# A minibinder on the helical face of an ANTAR domain-containing protein

The binder covers a largely helical surface of an ANTAR domain-containing protein from Luteipulveratus mongoliensis. Two stretches distant in sequence meet there, presenting leucine, valine, methionine and proline side chains alongside charged and polar groups.

Target sequence: MAGSAAAEAPLAVLCGGCPSLLQVSGAAISVSTPTGARDTLCASDATIAHIEHTEFTLGEGPGHQAYSTGRPVLIPDLAAHPAVNWPFLAAQLADEPISAIFAFPLQYGQLRTGTLTLYRTTSGGLTPDQLRMALQIVDLATALLIGPPDGQDGYGPDDWWSLPQARTRVHQATGMVMAEFAIPADQALARLRGHAFATGRLVDQVAADLVERRLYPRELAR

Starting binder, 86 residues: MLELVMKLLDTDSDDIDEIIEILEEISEAAEEDENSEDIWFVIGLILSRQFSPEENKKLIERAKKYADDPYFSYFLYGALFINGSQ

Co-folded model of the target and the binder:
């Protein structure tokens, strides 16, 4: 079974719509794995793909920071941004036509799954309407990454958007992983999401397997 | 384009005639946009999440007369993608 294949086509469409809908130059959506690796699932153009690759290579950047803090990182003027936060990023991107970068975490409650990263070739912040639309796209991307449960447990596509029980299992599974590895909730959620991505399963399915003892927390570390 | 889509998001789901008028304005605005297919799919996804399945079905029924519009087919695919509606 393909890992993230079911979600990649609609995510590519979201990335393709971002320039017109947000008045940005490009967009990318990435996920993080339990090993700390990031995988770019879609990129609207080569420039944003290069931004993603540069962040991964350097281990620093606005996408990394948005994921780790759970808060957007909005850089309206990359050349003016203090280098102390990302000492090498501006230098590595100096030949690219990049003046602004905006990164948003993809998260549902305490579950953090990845990032939406946007760039512009001109400086300037997002307007309130652009921010509101970006948050809509973040919500769509997060829902697509979490995905509907498979049909084995009686869930259908129509139940996907508002399943409190599925949400409760993710929280329970997060607690199990936190206890096993003595790590914070955001790291535990990242491990659940990473395992789901690596195995082609929904995070809800991984959580259910852990809660019902079909999967053990030590298997996520591997 | 953003202004029109934001107007759409702020329109009451009971105002289907107004929603259709905004979609027509978006169609005119999208004629020169190389990403128009993606925009329409995203709009469909947004509405399918914002409106109940019953409201979305009513919108699709009212919008059927635009079925020959190539961009409307992308809107339909987005609107039906999450809910599995026919």

All structures and binding effects described here were computed, and none was measured experimentally.

## 1. Leu45Glu + Phe81His + Ile82Val

Leu45Glu + Phe81His + Ile82Val was predicted to weaken binding greatly relative to the starting design. Binder Leu45 had rested on target Leu140, Phe81 on target Pro10, and Ile82 on target Trp160 and Trp161. The new design could not be placed reliably. A carboxylate beside leucine was a plausible cost, though all three changes reduced hydrophobic surface.

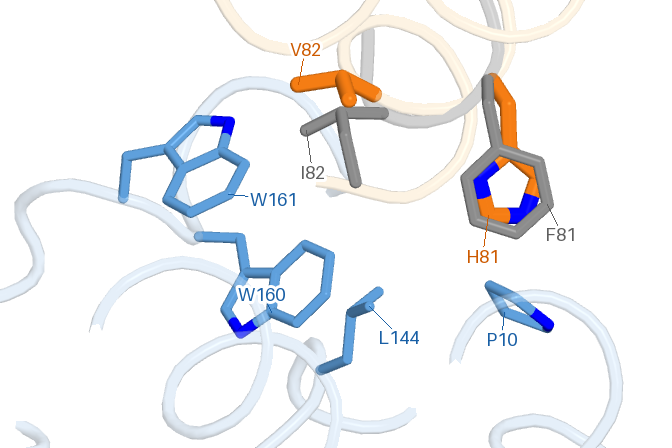
Phe81His and Ile82Val on the earlier pose near target Pro10, Leu144, Trp160 and Trp161, with old side chains gray, new ones orange and target residues blue. In every panel, a dashed line is a polar contact in that particular model; the description keeps to bonds found in a majority of the models.

## 2. Val42Glu + Leu45Ala

With Val42Glu + Leu45Ala, predicted affinity decreased sharply. Binder Val42, on helix 3, had sat against target Val13, Leu14 and Leu21, a nonpolar cluster ill suited to a charge. Alanine at 45 probably offered less to target Leu140, but no dependable complex emerged to show either effect.

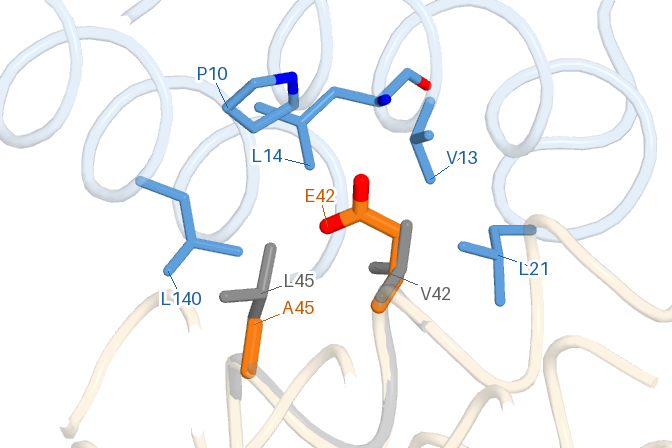
Val42Glu and Leu45Ala on the earlier pose, with target Pro10, Val13, Leu14, Leu21 and Leu140.

## 3. Met6Asp + Asp33Glu + Arg49Phe

The calculation strongly disfavored Met6Asp + Asp33Glu + Arg49Phe. Binder Met6 had touched target Asp129, Arg132 and Met133, while loop residue Asp33 hydrogen-bonded to target Ser20. Arg49 had formed a salt bridge with target Asp139 and touched Leu140 and Trp161. Aspartate at 6 may have repelled Asp129, but the new binding mode was uncertain.

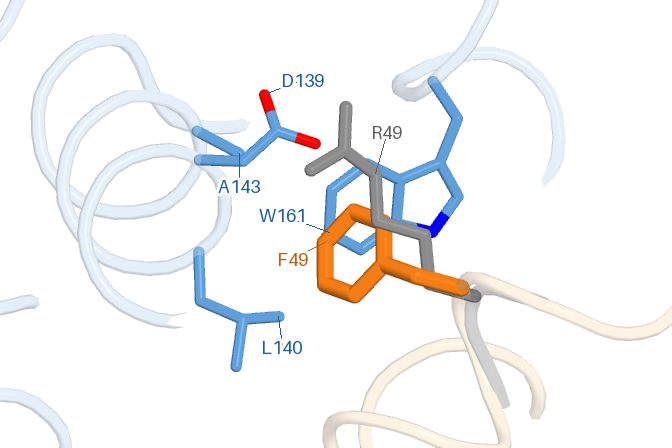
Arg49Phe on the earlier pose, with target Asp139, Leu140, Ala143 and Trp161.

## 4. Met6Thr + Asp33Ser + Phe81Ile

Met6Thr + Asp33Ser + Phe81Ile brought a large decrease in predicted affinity, and the binder had no trustworthy placement. Threonine, like aspartate, lacks methionine's long nonpolar reach toward target Met133. The hydrogen bond to target Ser20 and the aromatic contact with Pro10 were also at stake, so no single cause stood out.

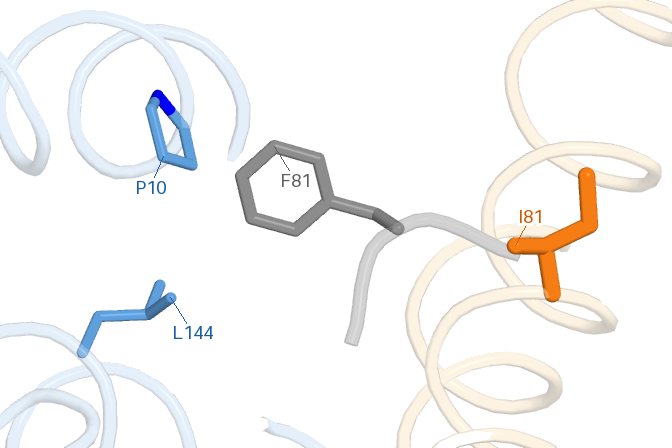
Phe81Ile on the earlier pose, beside target Pro10 and Leu144.

## 5. Ile39Val + Gln86Ser

Ile39Val + Gln86Ser was predicted to strengthen binding and became the running best. Binder Ile39 had touched target Ser20 and Leu21, whereas valine kept only Leu21. Terminal residue 86 had no persistent contact in either form. The smaller branched side chain may have fitted more comfortably, but the contacts did not explain the gain.

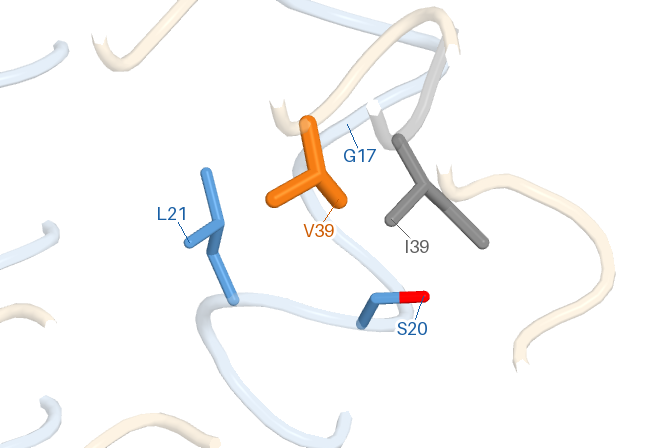
Ile39Val with target Gly17, Ser20 and Leu21.

## 6. Phe41Gly + Ile46Leu

Predicted affinity increased with Phe41Gly + Ile46Leu, and both changes were carried forward. Binder Phe41 had leaned on target Val13, which glycine only grazed. Ile46 had met target Met133 and Leu140; leucine met Gln136 and Leu140.

The binder shifted, and its Asn35 gained a hydrogen bond to target Ser20. Binder Met6 left target Asp129, while Ser48 lost a hydrogen bond to target Trp161 and Arg49 lost contact with the same residue. Removing the ring or moving the branch point may have allowed better seating.

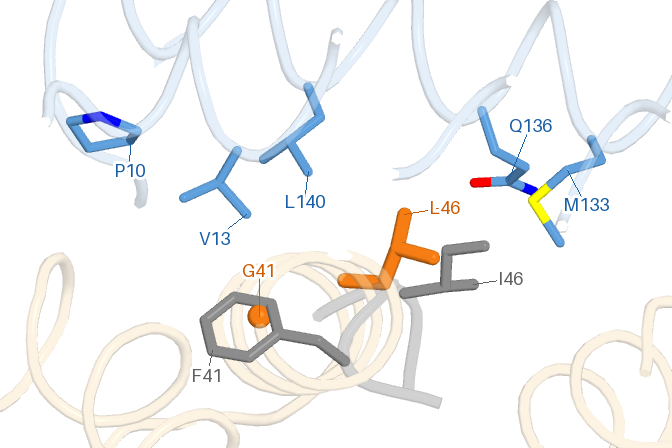
Ile46Leu and Phe41Gly with target Pro10, Val13, Met133, Gln136 and Leu140.

## 7. Val5Ala + Ser85Leu

Val5Ala + Ser85Leu was heavily disfavored by the calculation. Binder Val5, on helix 1, had bridged target Leu21 and Met133, while Ser85 had no lasting contact. Alanine may have been too small to join these two nonpolar surfaces, although the complex was too uncertain to inspect.

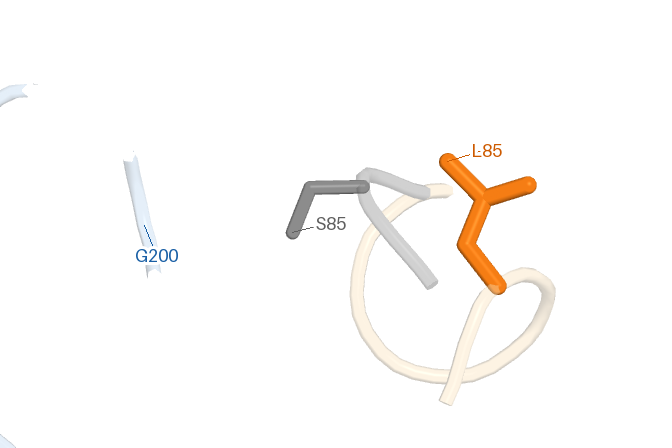
Ser85Leu on the earlier pose, with target Gly200.

## 8. Leu2Asn + Arg49Phe + Ile82Met

For Leu2Asn + Arg49Phe + Ile82Met, predicted affinity fell far below the running best. Binder Leu2 had covered target Asp129, Gln130 and Met133. By now Arg49 touched only target Leu140, and Ile82 had no stable partner. A polar amide could have compromised the packing on Met133, but no reliable arrangement was found.

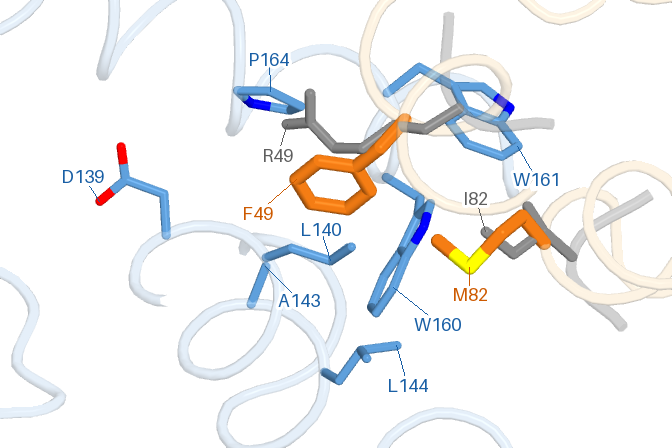
Arg49Phe and Ile82Met with target Asp139, Leu140, Ala143, Leu144, Trp160, Trp161 and Pro164.

## 9. Leu9Lys + Val39Ile + Leu45Pro

Leu9Lys + Val39Ile + Leu45Pro was predicted to weaken binding severely, leaving the binder's position unresolved. Binder Leu9 had contacted target Gln136, Val39 target Leu21, and Leu45 target Pro10 and Leu140. Isoleucine merely restored the original residue. The likelier problems were lysine's charge and proline's tendency to disrupt a helix.

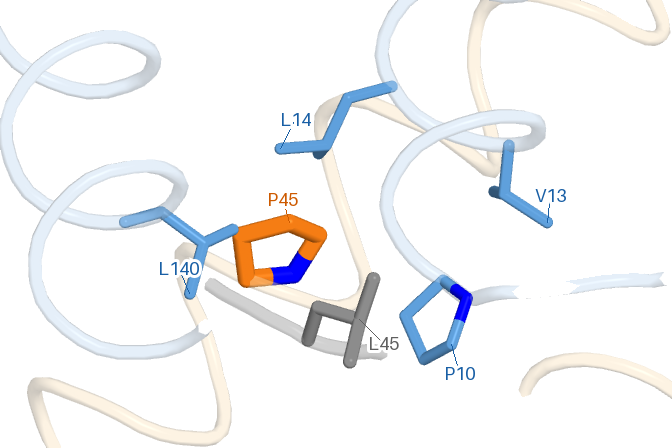
Leu45Pro on the earlier pose, with target Pro10, Val13, Leu14 and Leu140.

## 10. Leu2Asn + Arg49Phe

The pair Leu2Asn + Arg49Phe decreased predicted affinity substantially. In a shifted complex, binder Asn2 traded leucine's contacts with target Asp129, Gln130 and Met133 for a hydrogen bond to the backbone of target Leu21. Phe49 reached target Asp139 and Ala143 as well as Leu140, but binder Asp33 and Asn35 lost their hydrogen bonds to target Ser20. The new contacts apparently did not compensate.

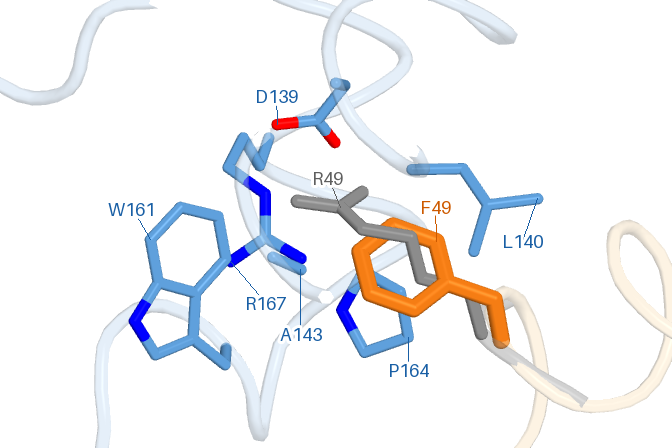
Arg49Phe, with the old binder laid onto the new pose, near target Asp139, Leu140, Ala143, Trp161, Pro164 and Arg167.

## 11. Leu2Thr + Val39Asn + Phe81Met

The calculation disfavored Leu2Thr + Val39Asn + Phe81Met by a wide margin and gave no credible placement. Polar groups replaced binder Leu2 beside target Met133 and Val39 beside target Leu21, probably a poor match for both. The Phe81 ring, which had touched target Pro10 and Leu144, was also removed.

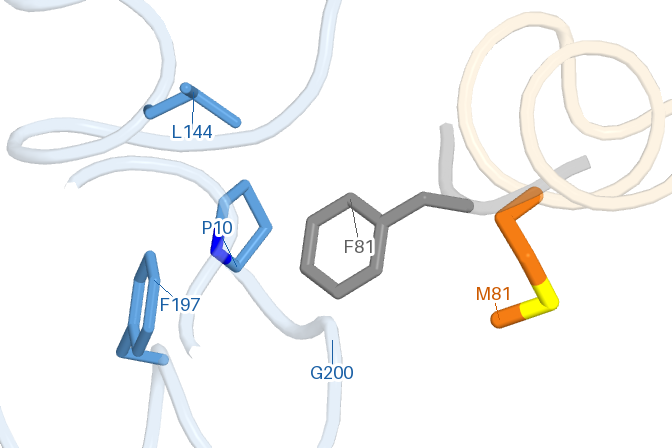
Phe81Met on the earlier pose, with target Pro10, Leu144, Phe197 and Gly200.

## 12. Leu8Ala + Asp38Asn + Arg49Phe

Leu8Ala + Asp38Asn + Arg49Phe increased predicted affinity and became the running best. Binder residue 8 had no sustained target contact either way, and Asn38 lay against target Gly16 as aspartate had. Phe49 extended arginine's contact with target Leu140 to Asp139 and Ala143.

As the binder moved, its Met1 reached target Leu21 and Leu9 reached target Met133, while Leu45 left target Leu140. Binder Asp33 now hydrogen-bonded to target Ser20 through the backbone, and Asn35 lost its bond. The ring plausibly suited the nonpolar patch, though its effect was not isolated. Its presence here suggested that Leu2Asn had been the liability in design 10.

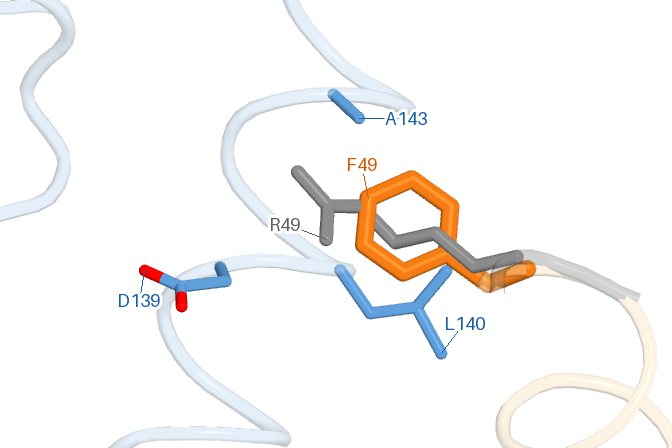
Arg49Phe, with the old binder laid onto the new pose, near target Asp139, Leu140 and Ala143.

## 13. Asn38Ala + Leu80Phe

Asn38Ala + Leu80Phe was predicted to weaken binding. The binder shifted, but its Ala38 still touched target Gly16, and residue 80 made no regular target contact before or after. These contacts left the decrease unexplained.

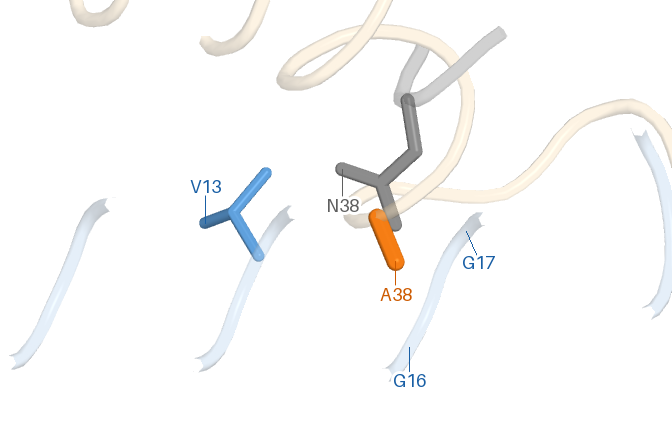
Asn38Ala with target Val13, Gly16 and Gly17.

## 14. Phe49Tyr + Lys64Phe + Tyr74Asp

Predicted affinity decreased with Phe49Tyr + Lys64Phe + Tyr74Asp. Binder Tyr49 kept target Leu140 and Ala143, exchanged Asp139 for Trp160, and hydrogen-bonded to Arg167. In the altered pose, binder Leu45 also reached target Leu14, and Pro53 reached target Asp158. Added contacts thus did not account for the result. Residues 64 and 74 stayed off the interface but may have affected the binder's fold.

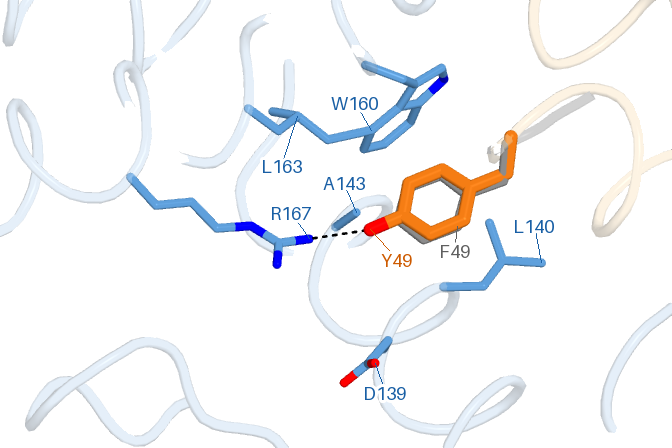
Phe49Tyr, with the old binder laid onto the new pose, near target Asp139, Leu140, Ala143, Trp160, Leu163 and Arg167.

## 15. Ile82Met + Ser85Leu

Ile82Met + Ser85Leu left predicted affinity essentially unchanged and was not carried forward. Binder Ile82 had only brushed target Leu140 and Leu144, whereas methionine settled against Leu140 and Trp160. Residue 85 remained unengaged, and binder Met1 lost target Leu21. Tolerance of Leu85 here pointed toward Val5Ala as the problem in design 7.

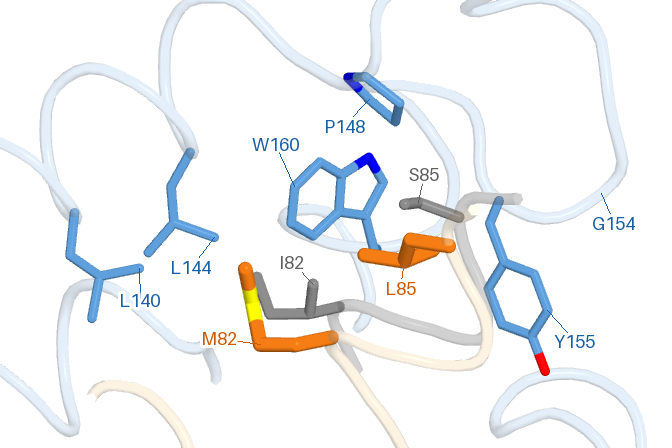
Ile82Met and Ser85Leu with target Leu140, Leu144, Pro148, Gly154, Tyr155 and Trp160.

## What the target wants

Design 12 was the best overall, with a confidently modelled interface and predicted binding far stronger than at the start. It carried Leu8Ala + Asp38Asn + Ile39Val + Phe41Gly + Ile46Leu + Arg49Phe + Gln86Ser.

Final binder: MLELVMKALDTDSDDIDEIIEILEEISEAAEEDENSENVWGVIGLLLSFQFSPEENKKLIERAKKYADDPYFSYFLYGALFINGSS

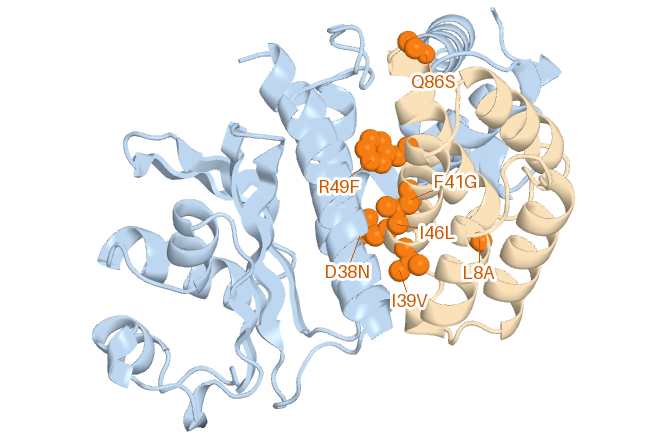
The final complex, with the target pale blue, the binder pale orange and side chains that differ from the start shown as orange spheres.

The predictions favor two largely hydrophobic helical faces. On binder helix 1, Leu2, Val5 and Leu9 surrounded target Met133, while Met6 lay against target Asp129 and Arg132, and Asp10 formed a salt bridge with Arg132.

On helix 3, they favor compact aliphatic residues at 39 and 42 against target Leu21 and its neighbors, Leu45 against target Pro10 and Val13, and Leu46 against target Gln136, Ile137 and Leu140. Phe49 covered target Leu140 and Ala143, and position 41 needed no side chain. At the margins, binder Asp33 met target Ser20, Asn38 met Gly16, and Phe81 met Pro10.

The calculations argue against polar or charged replacements at binder positions 2, 6, 9, 39, 42 and 45, trimming Val5 or Leu45, replacing Phe81, and putting proline in helix 3. Every design combined changes, so these preferences remain inferences.